The target was the chloroplastic ATP synthase epsilon chain of Emiliania huxleyi.

Target sequence: MSLNVRVITPDRIVWDANAEELILPSSTGQLGILTDHAPLLTALDIGVMRLKTGGNWISFVLMEGFAEVEDNKITILCNGAEEGASIDASTAQAALEKVTLLVDEAATKKEKIEATIELRKAKARLQAVA

Starting antibody Fv, numbered sequentially along each chain: VH: QVQLQESGPGLVKPSETLSLTCTVSGFSVSRSMLHWVRQAPGKGLEWLGVIMGNLKSLYNTPFTSRLTISVDTSKNQFSLKLSSVTAADTAVYYCARLSFDLTLHWGQGTLVTVSS VL: EIVLTQSPDFQSVTPKEKVTITCRASQSVGKYLHWYQQKPDQSPKLLIKHASESVSGIPSRFSGSGSGTDFTLTINSLEAEDAATYYCQQIYEKPITFGQGTKLEIK

Predicted starting complex, target first:
């Protein structure tokens, strides 16, 4: 028995395959999905989705979006999705360090909000390569 | 139940901006992937673009310089603006929402005629 | 952009006959192809989703098959109300594209 997981962005279908287990970056915290999970609609934060397929875990960085779970089908509609395997670890680490400084040095409320969003993305990208 | 309804002027003059609104009920536009499609009289269907809530939009290549899709979450509406219209833009315009089974749910459509 | 080519463009058919409409994609769309029926002055109506999945409220005489690049819509035992224009649509990637349409008329 398996989950059917689809990840869709405005521009394409990023992923469509079966999975044994799924962990979502829900707005209320990390949410684990196994087979026969109750129906659910949840908002997703910028974060890491992990799915187990063929006994192995793979990761995606998801931008904001939402997910529906029903009858072992999980459909994720999000603004962006990036597979962890495509992310260079050293680049992700450097980006995190740079953005951390931008948050610390932000002079306006707008700059602080923008830098904080970039920080969340950079953290998720580094987490996804682990 | 999800419902979509297009509204706007049925007649637009050449070189002006075509402006349409789609009112969605049953779901929030901020949690939706929302599309515009058109059909010229006697012709096939042409996809114009999509918006994911009020975040990311993507337009079909011929329309990238003229088309804007935007969301008004307070009214639970999304809109289309197409600038510099010509007679070639005469069509029935449909709004649509992508459902979680990856099918489009369509509005009724509204005819817009571009004429002097 | 993925081009969908339908065949035939037009067919005049007798009631109760079997009708087959094909859709060929210029590159693989997997199973992400839908079939629509459109009658005059109406919005498109979904008939078959994901190449072959049934849609609630659609008569069982409509069926779909195929994957990848070659797809078929079949109407077993055509009825008079089936006179319409039929479109395939891929939703695999943007831009979303449609076939040019197949118009069915009743003899």

All structures and binding outcomes described here were predicted by computation, and none was measured.

The first mutant combined heavy p.Leu55Trp and heavy p.Leu102Lys. Heavy Leu55, in CDR-H2, had rested against target Asn79, and heavy Leu102, in CDR-H3, against target Arg6 and Ile8. The mutant ranked far worse than the parent sequence. No reliable complex was modelled, but a lysine could have been repelled by target Arg6, and a tryptophan may have been too bulky beside target Asn79.

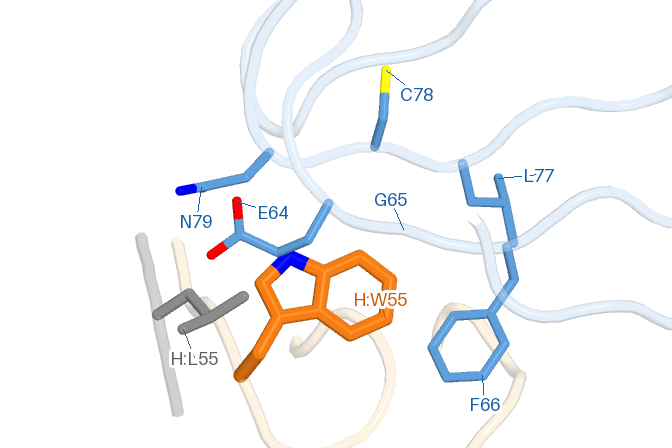
Heavy p.Leu55Trp is shown with the old side chain in gray, the new one in orange, and target Glu64 to Phe66 and Leu77 to Asn79 in blue. Dashes in these pictures mark polar contacts in a single prediction; the discussion ignores those that don't recur across predictions.

Heavy p.Arg31Val was next paired with heavy p.Phe100Tyr. The CDR-H1 arginine had contacted target Phe66, while the CDR-H3 phenylalanine had lain against target Leu41, Glu68, Thr75 and Leu77, with a backbone hydrogen bond to Thr75. Predicted binding was far worse, and the pose was uncertain. The added hydroxyl may have been costly to bury, although losing the arginine could also have mattered.

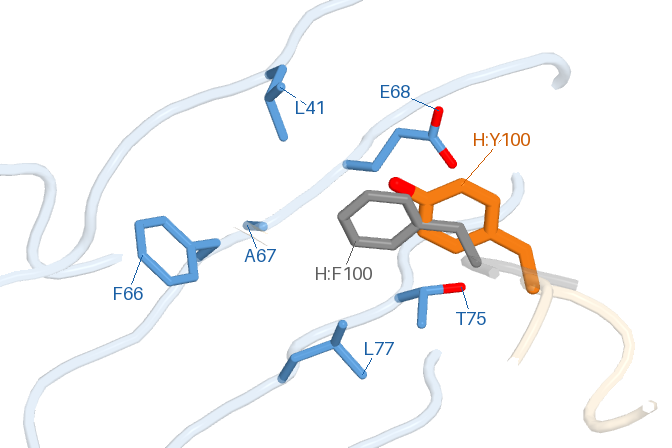
Heavy p.Phe100Tyr is shown among target Leu41, Phe66, Glu68, Thr75 and Leu77.

Heavy p.Leu58Ile altered a CDR-H2 residue that touched target Asp11. This mutant ranked about level with the parent sequence and was not retained. The isoleucine reached target Pro10 as well as Asp11, suggesting that either aliphatic isomer fitted.

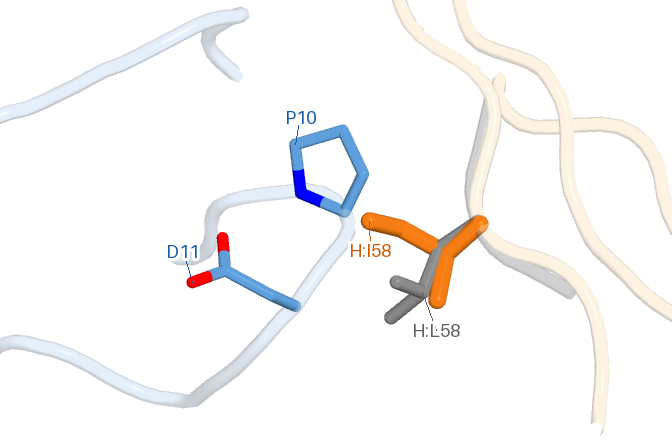
Heavy p.Leu58Ile is shown beside target Pro10 and Asp11.

Another mutant carried heavy p.Val50Trp and light p.Lys94Tyr. Heavy Val50, in CDR-H2, had grazed target Pro10. Light Lys94, in CDR-L3, had contacted target Pro10 and Asp11 and hydrogen-bonded to the backbone of each. The pair ranked far worse and yielded no dependable structure. Either aromatic ring might have crowded this target loop.

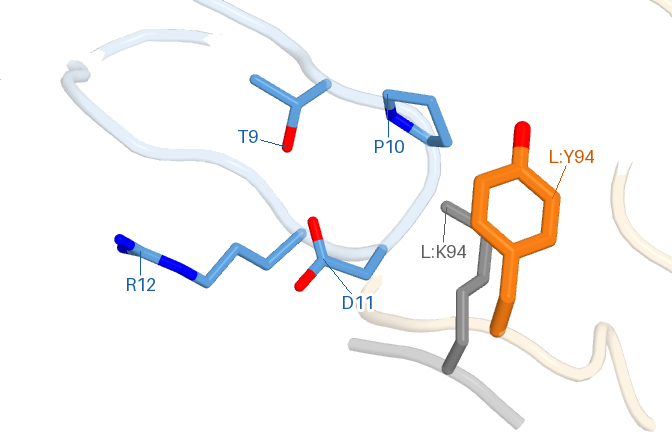
Light p.Lys94Tyr is shown with target Thr9, Pro10, Asp11 and Arg12.

Heavy p.Met33Leu replaced a CDR-H1 methionine nestled against target Ile8, Thr9, Pro10 and Leu77. The mutant was predicted to bind worse. Its contacts could not be assigned with confidence, but since leucine is also hydrophobic, the site probably preferred the longer, unbranched shape of methionine.

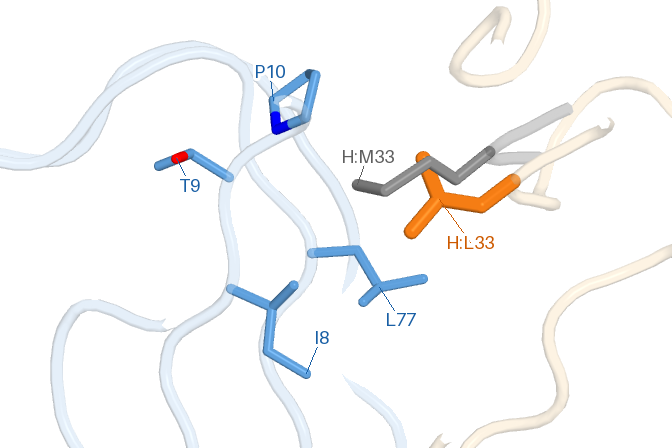
Heavy p.Met33Leu is shown with target Ile8, Thr9, Pro10 and Leu77.

Heavy p.Leu58Trp changed the leucine adjoining target Asp11, and the result ranked far worse. No trustworthy pose emerged. Given that isoleucine had been tolerated, the size of the indole ring was the likeliest cause.

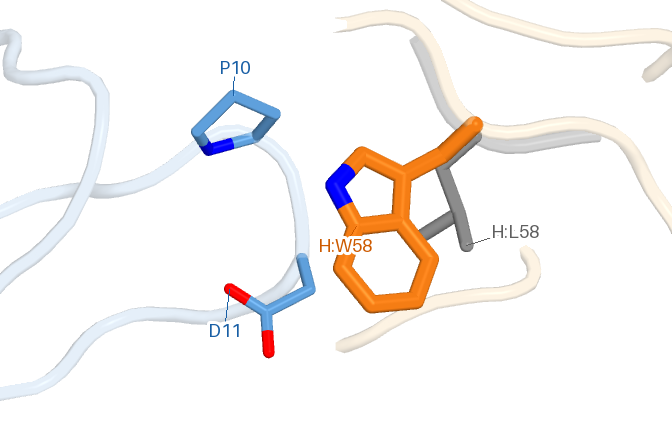
Heavy p.Leu58Trp is shown beside target Pro10 and Asp11.

Heavy p.Leu102Trp was tested with light p.His50Asn. The leucine had lain on target Arg6 and Ile8, whereas the CDR-L2 histidine had only brushed target Arg6. This mutant was predicted to bind far worse and could not be placed reliably. Tryptophan may have fitted poorly against the target strand, although the light edit could have contributed.

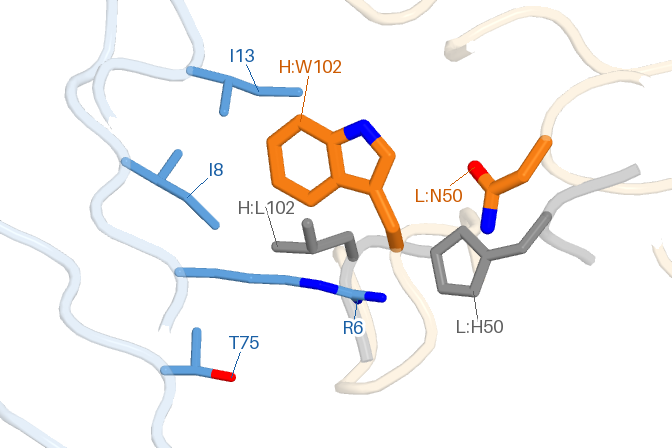
Heavy p.Leu102Trp and light p.His50Asn are shown with target Arg6, Ile8, Ile13 and Thr75.

Light p.Val55Ala shortened a CDR-L2 residue that had no persistent contact with the target. The ranking was essentially unchanged, and the parent sequence was kept. The alanine likewise stayed clear of the target, which probably explained the result. A backbone hydrogen bond from heavy Lys56 to target Asn79 disappeared at no evident cost.

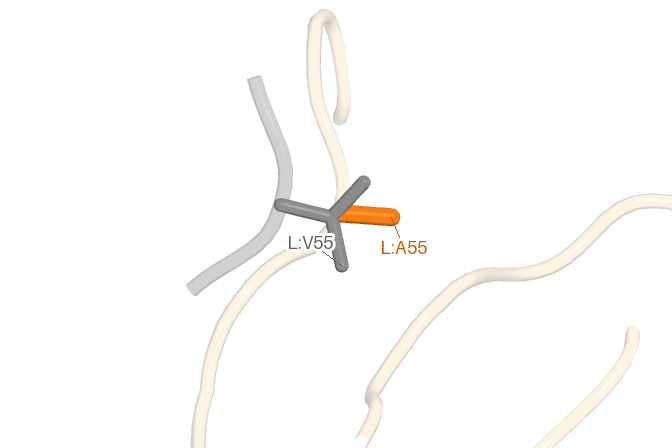
Light p.Val55Ala is shown with no target residue near enough to be drawn.

Heavy p.Val50Ala and heavy p.Phe100Tyr changed the valine bordering target Pro10 and the ring that met target Leu41, Glu68, Thr75 and Leu77. Together they ranked worse. In the absence of a credible complex, a poorly accommodated hydroxyl and a gap left by the alanine both remained possible causes.

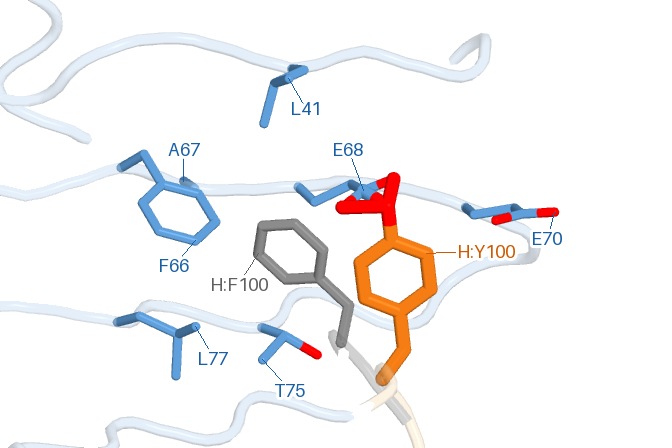
Heavy p.Phe100Tyr is shown with target Leu41, Phe66, Glu68, Glu70, Thr75 and Leu77.

Heavy p.Phe100Tyr, at that same patch, was then joined by light p.Glu93Tyr, which replaced a CDR-L3 glutamate in marginal contact with target Asp11. Binding was predicted to be worse, and the pose was again unresolved. Every mutant with tyrosine at heavy position 100 had lost ground, which cast suspicion on the hydroxyl, although that edit was never tested alone.

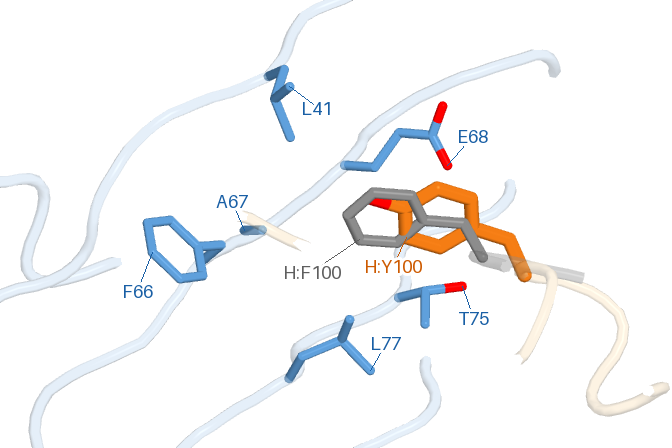
Heavy p.Phe100Tyr is shown against target Leu41, Phe66, Ala67, Glu68, Thr75 and Leu77.

Heavy p.Arg31Asn and heavy p.Leu55Ile replaced the residues touching target Phe66 and Asn79, respectively. The mutant ranked much like the parent sequence and was set aside. Each new side chain kept its predecessor's partner, which may have accounted for the tie, though heavy Lys56 lost its backbone hydrogen bond to target Asn79.

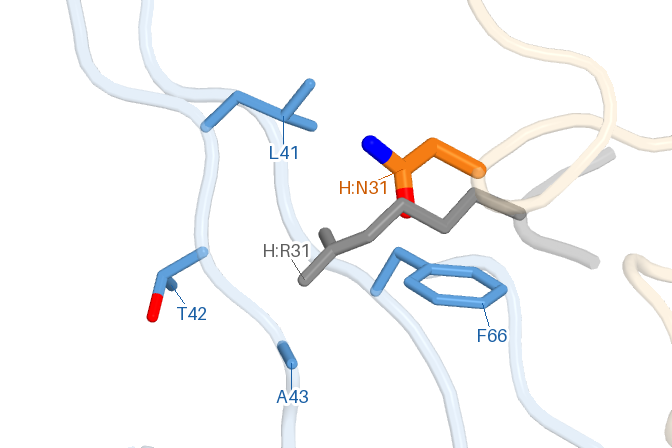
Heavy p.Arg31Asn is shown with target Leu41, Thr42, Ala43 and Phe66.

Heavy p.Asp101Glu lengthened a CDR-H3 aspartate that scarcely reached target Arg6. Predicted binding stayed about the same, and the edit was not carried forward. The glutamate formed a salt bridge with target Lys73, while heavy Lys56 lost its salt bridge with target Asp11 and its backbone hydrogen bond to target Asn79. These changes may have offset each other, or may simply have carried little weight.

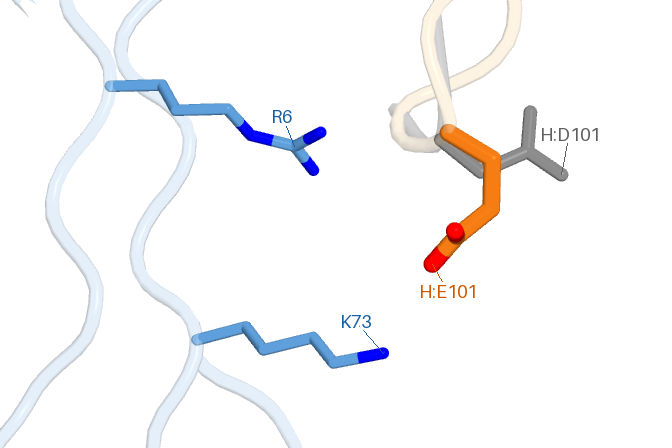
Heavy p.Asp101Glu is shown with target Arg6 and Lys73.

Heavy p.Arg31Tyr and heavy p.Leu55Gly replaced the arginine on target Phe66 and the leucine on target Asn79. This mutant ranked far better and became the parent sequence. Heavy Tyr31 spanned target Leu41 and Phe66, whereas heavy Gly55 made no lasting contact. Heavy Asn54 gained a hydrogen bond to target Asn79, and heavy Leu58 reached target Pro10. Meanwhile, heavy Met33 lost contact with target Thr9, and heavy Lys56 gave up target Pro10 and the salt bridge with target Asp11. An aromatic ring plausibly suited the hydrophobic patch, and glycine may have let CDR-H2 settle differently, but the two effects were not separated.

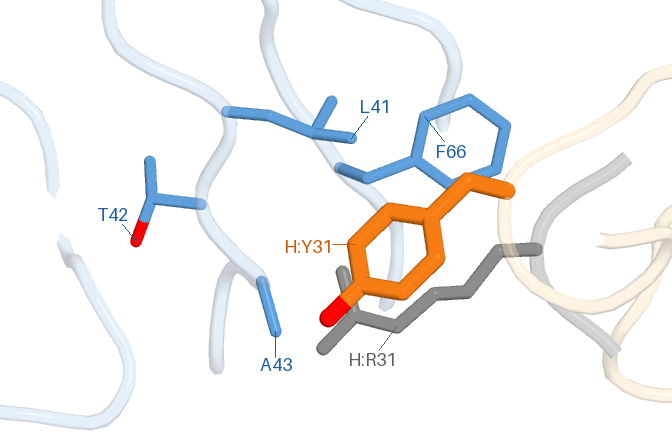
Heavy p.Arg31Tyr is shown with target Leu41, Thr42, Ala43 and Phe66.

On this background, heavy p.Ser32Gln and heavy p.Lys56Thr changed a CDR-H1 serine at the fringe of target Phe66 and a CDR-H2 lysine lying against target Asn79. The mutant was predicted to bind far worse. The glutamine still only skimmed target Phe66, and the threonine contacted target Asn79 and made a backbone hydrogen bond to it. Heavy Phe27 also reached target Leu41, and heavy Met52 reached target Asn79. These contacts did not explain the decline.

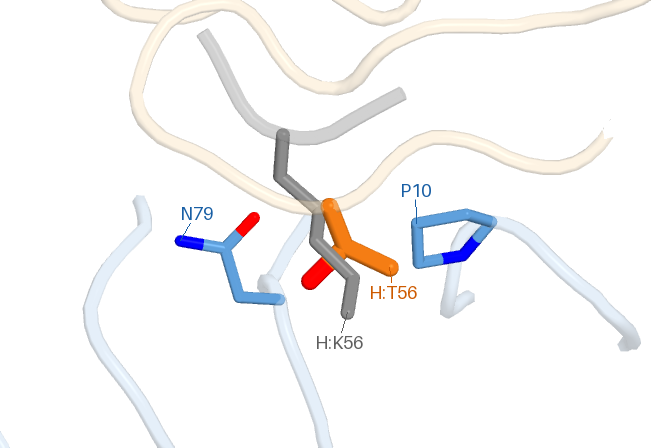
Heavy p.Lys56Thr is shown with target Pro10 and Asn79.

Heavy p.Met52Leu was combined with heavy p.Asp101Arg. The CDR-H2 methionine had contacted target Pro10, Phe66, Leu77 and Cys78, and the aspartate had lightly touched target Arg6. The combination ranked better, and both edits entered the parent sequence. Heavy Leu52 exchanged target Pro10 for Asn79 and kept the other partners. Heavy Arg101 formed a salt bridge with target Glu68 and a hydrogen bond to target Thr75, while lying against the like-charged target Lys73. Heavy Phe100 lost a backbone hydrogen bond to target Arg6. The new salt bridge may have outweighed the nearby repulsion, although the leucine could equally have supplied the gain.

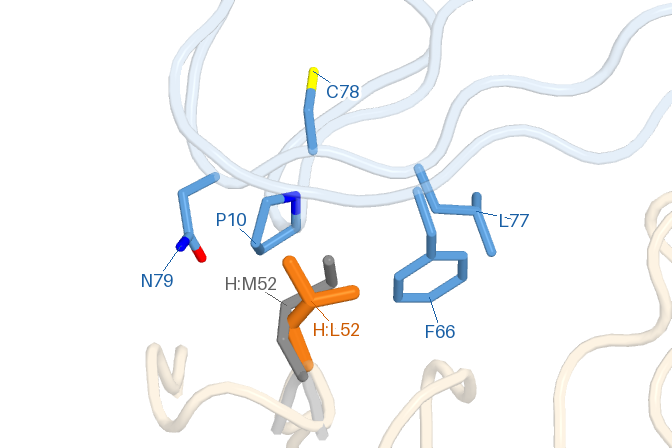
Heavy p.Met52Leu is shown with target Pro10, Phe66, Leu77, Cys78 and Asn79.

Light p.Lys94Ala truncated the lysine that lay along target Pro10 and Asp11 and hydrogen-bonded to their backbone. The mutant was predicted to bind better and was adopted as the parent sequence. Alanine lost the interactions with target Pro10 but kept the contact and main-chain hydrogen bond with target Asp11. Elsewhere, heavy Met33 regained target Thr9, heavy Asn54 hydrogen-bonded to the backbone of target Glu64, and light Glu93 met target Arg12. Main-chain pairing needs no long side chain, so a small residue may have allowed a closer fit, consistent with the poor showing of the mutant carrying tyrosine here.

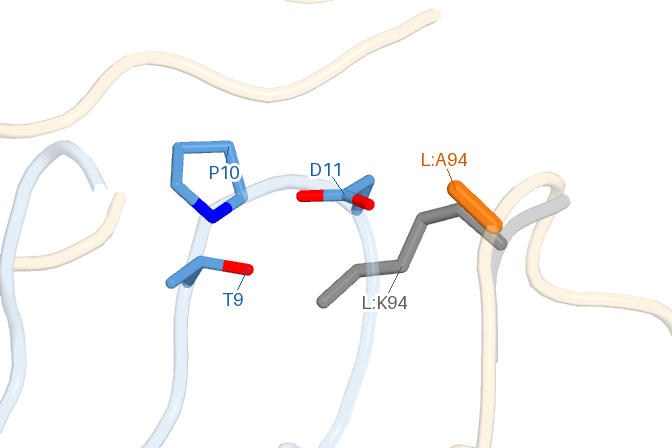
Light p.Lys94Ala is shown with target Thr9, Pro10 and Asp11.

Heavy p.Leu52Ala and heavy p.Arg101Asp changed the leucine covering target Phe66, Leu77, Cys78 and Asn79 and the arginine paired with target Glu68 beside Lys73. The mutant ranked far worse. The alanine only grazed target Asn79, and the aspartate target Arg6. Heavy Tyr31 also lost target Leu41, and heavy Asn54 its bond to target Glu64. Removing both hydrophobic packing and a salt bridge probably loosened the interface, though the share of each edit was unknown.

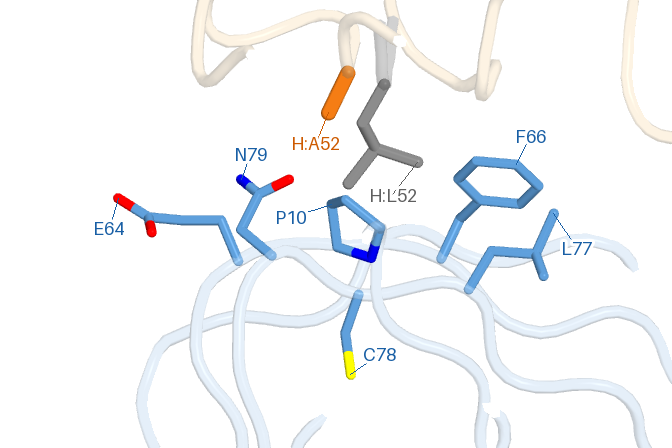
Heavy p.Leu52Ala is shown with target Pro10, Glu64, Phe66, Leu77, Cys78 and Asn79.

The best design overall carried heavy p.Arg31Tyr, p.Met52Leu, p.Leu55Gly and p.Asp101Arg, together with light p.Lys94Ala. It ranked far better than the starting antibody, and its interface was predicted with confidence.

Final sequence: VH: QVQLQESGPGLVKPSETLSLTCTVSGFSVSYSMLHWVRQAPGKGLEWLGVILGNGKSLYNTPFTSRLTISVDTSKNQFSLKLSSVTAADTAVYYCARLSFRLTLHWGQGTLVTVSS VL: EIVLTQSPDFQSVTPKEKVTITCRASQSVGKYLHWYQQKPDQSPKLLIKHASESVSGIPSRFSGSGSGTDFTLTINSLEAEDAATYYCQQIYEAPITFGQGTKLEIK

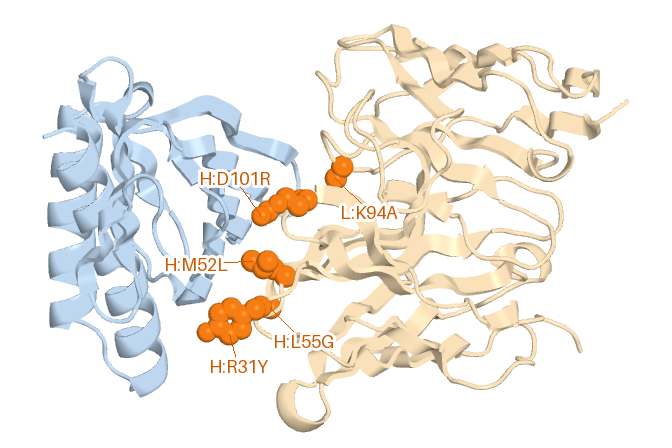
The whole final complex is shown with the target in pale blue, the binder in pale orange, and the side chains that differ from the start as orange spheres.

Taken together, the predictions favored a binder that covered target Leu41, Phe66 and Leu77 with aromatic and aliphatic side chains: tyrosine at heavy 31, methionine at heavy 33, leucine at heavy 52 and phenylalanine at heavy 100, with heavy Leu102 over target Arg6 and Ile8. Around this core, they favored arginine at heavy 101 facing target Glu68, and glycine at heavy 55 beside the hydrogen-bonding heavy Asn54, although both preferences came from paired edits. At target Pro10 and Asp11, modest side chains ranked best: valine at heavy 50, leucine or isoleucine at heavy 58, and alanine at light 94 with its main-chain bond intact. The unedited light Tyr32 and Tyr92 extended the modelled interface along target Ile13. The predictions disfavored leucine at heavy 33 and tryptophan at heavy 58. Less certainly, because the edits were paired, they argued against tyrosine at heavy 100 or light 94, tryptophan at heavy 50, 55 or 102, lysine at heavy 102, alanine at heavy 52, and the combination of heavy Gln32 with heavy Thr56.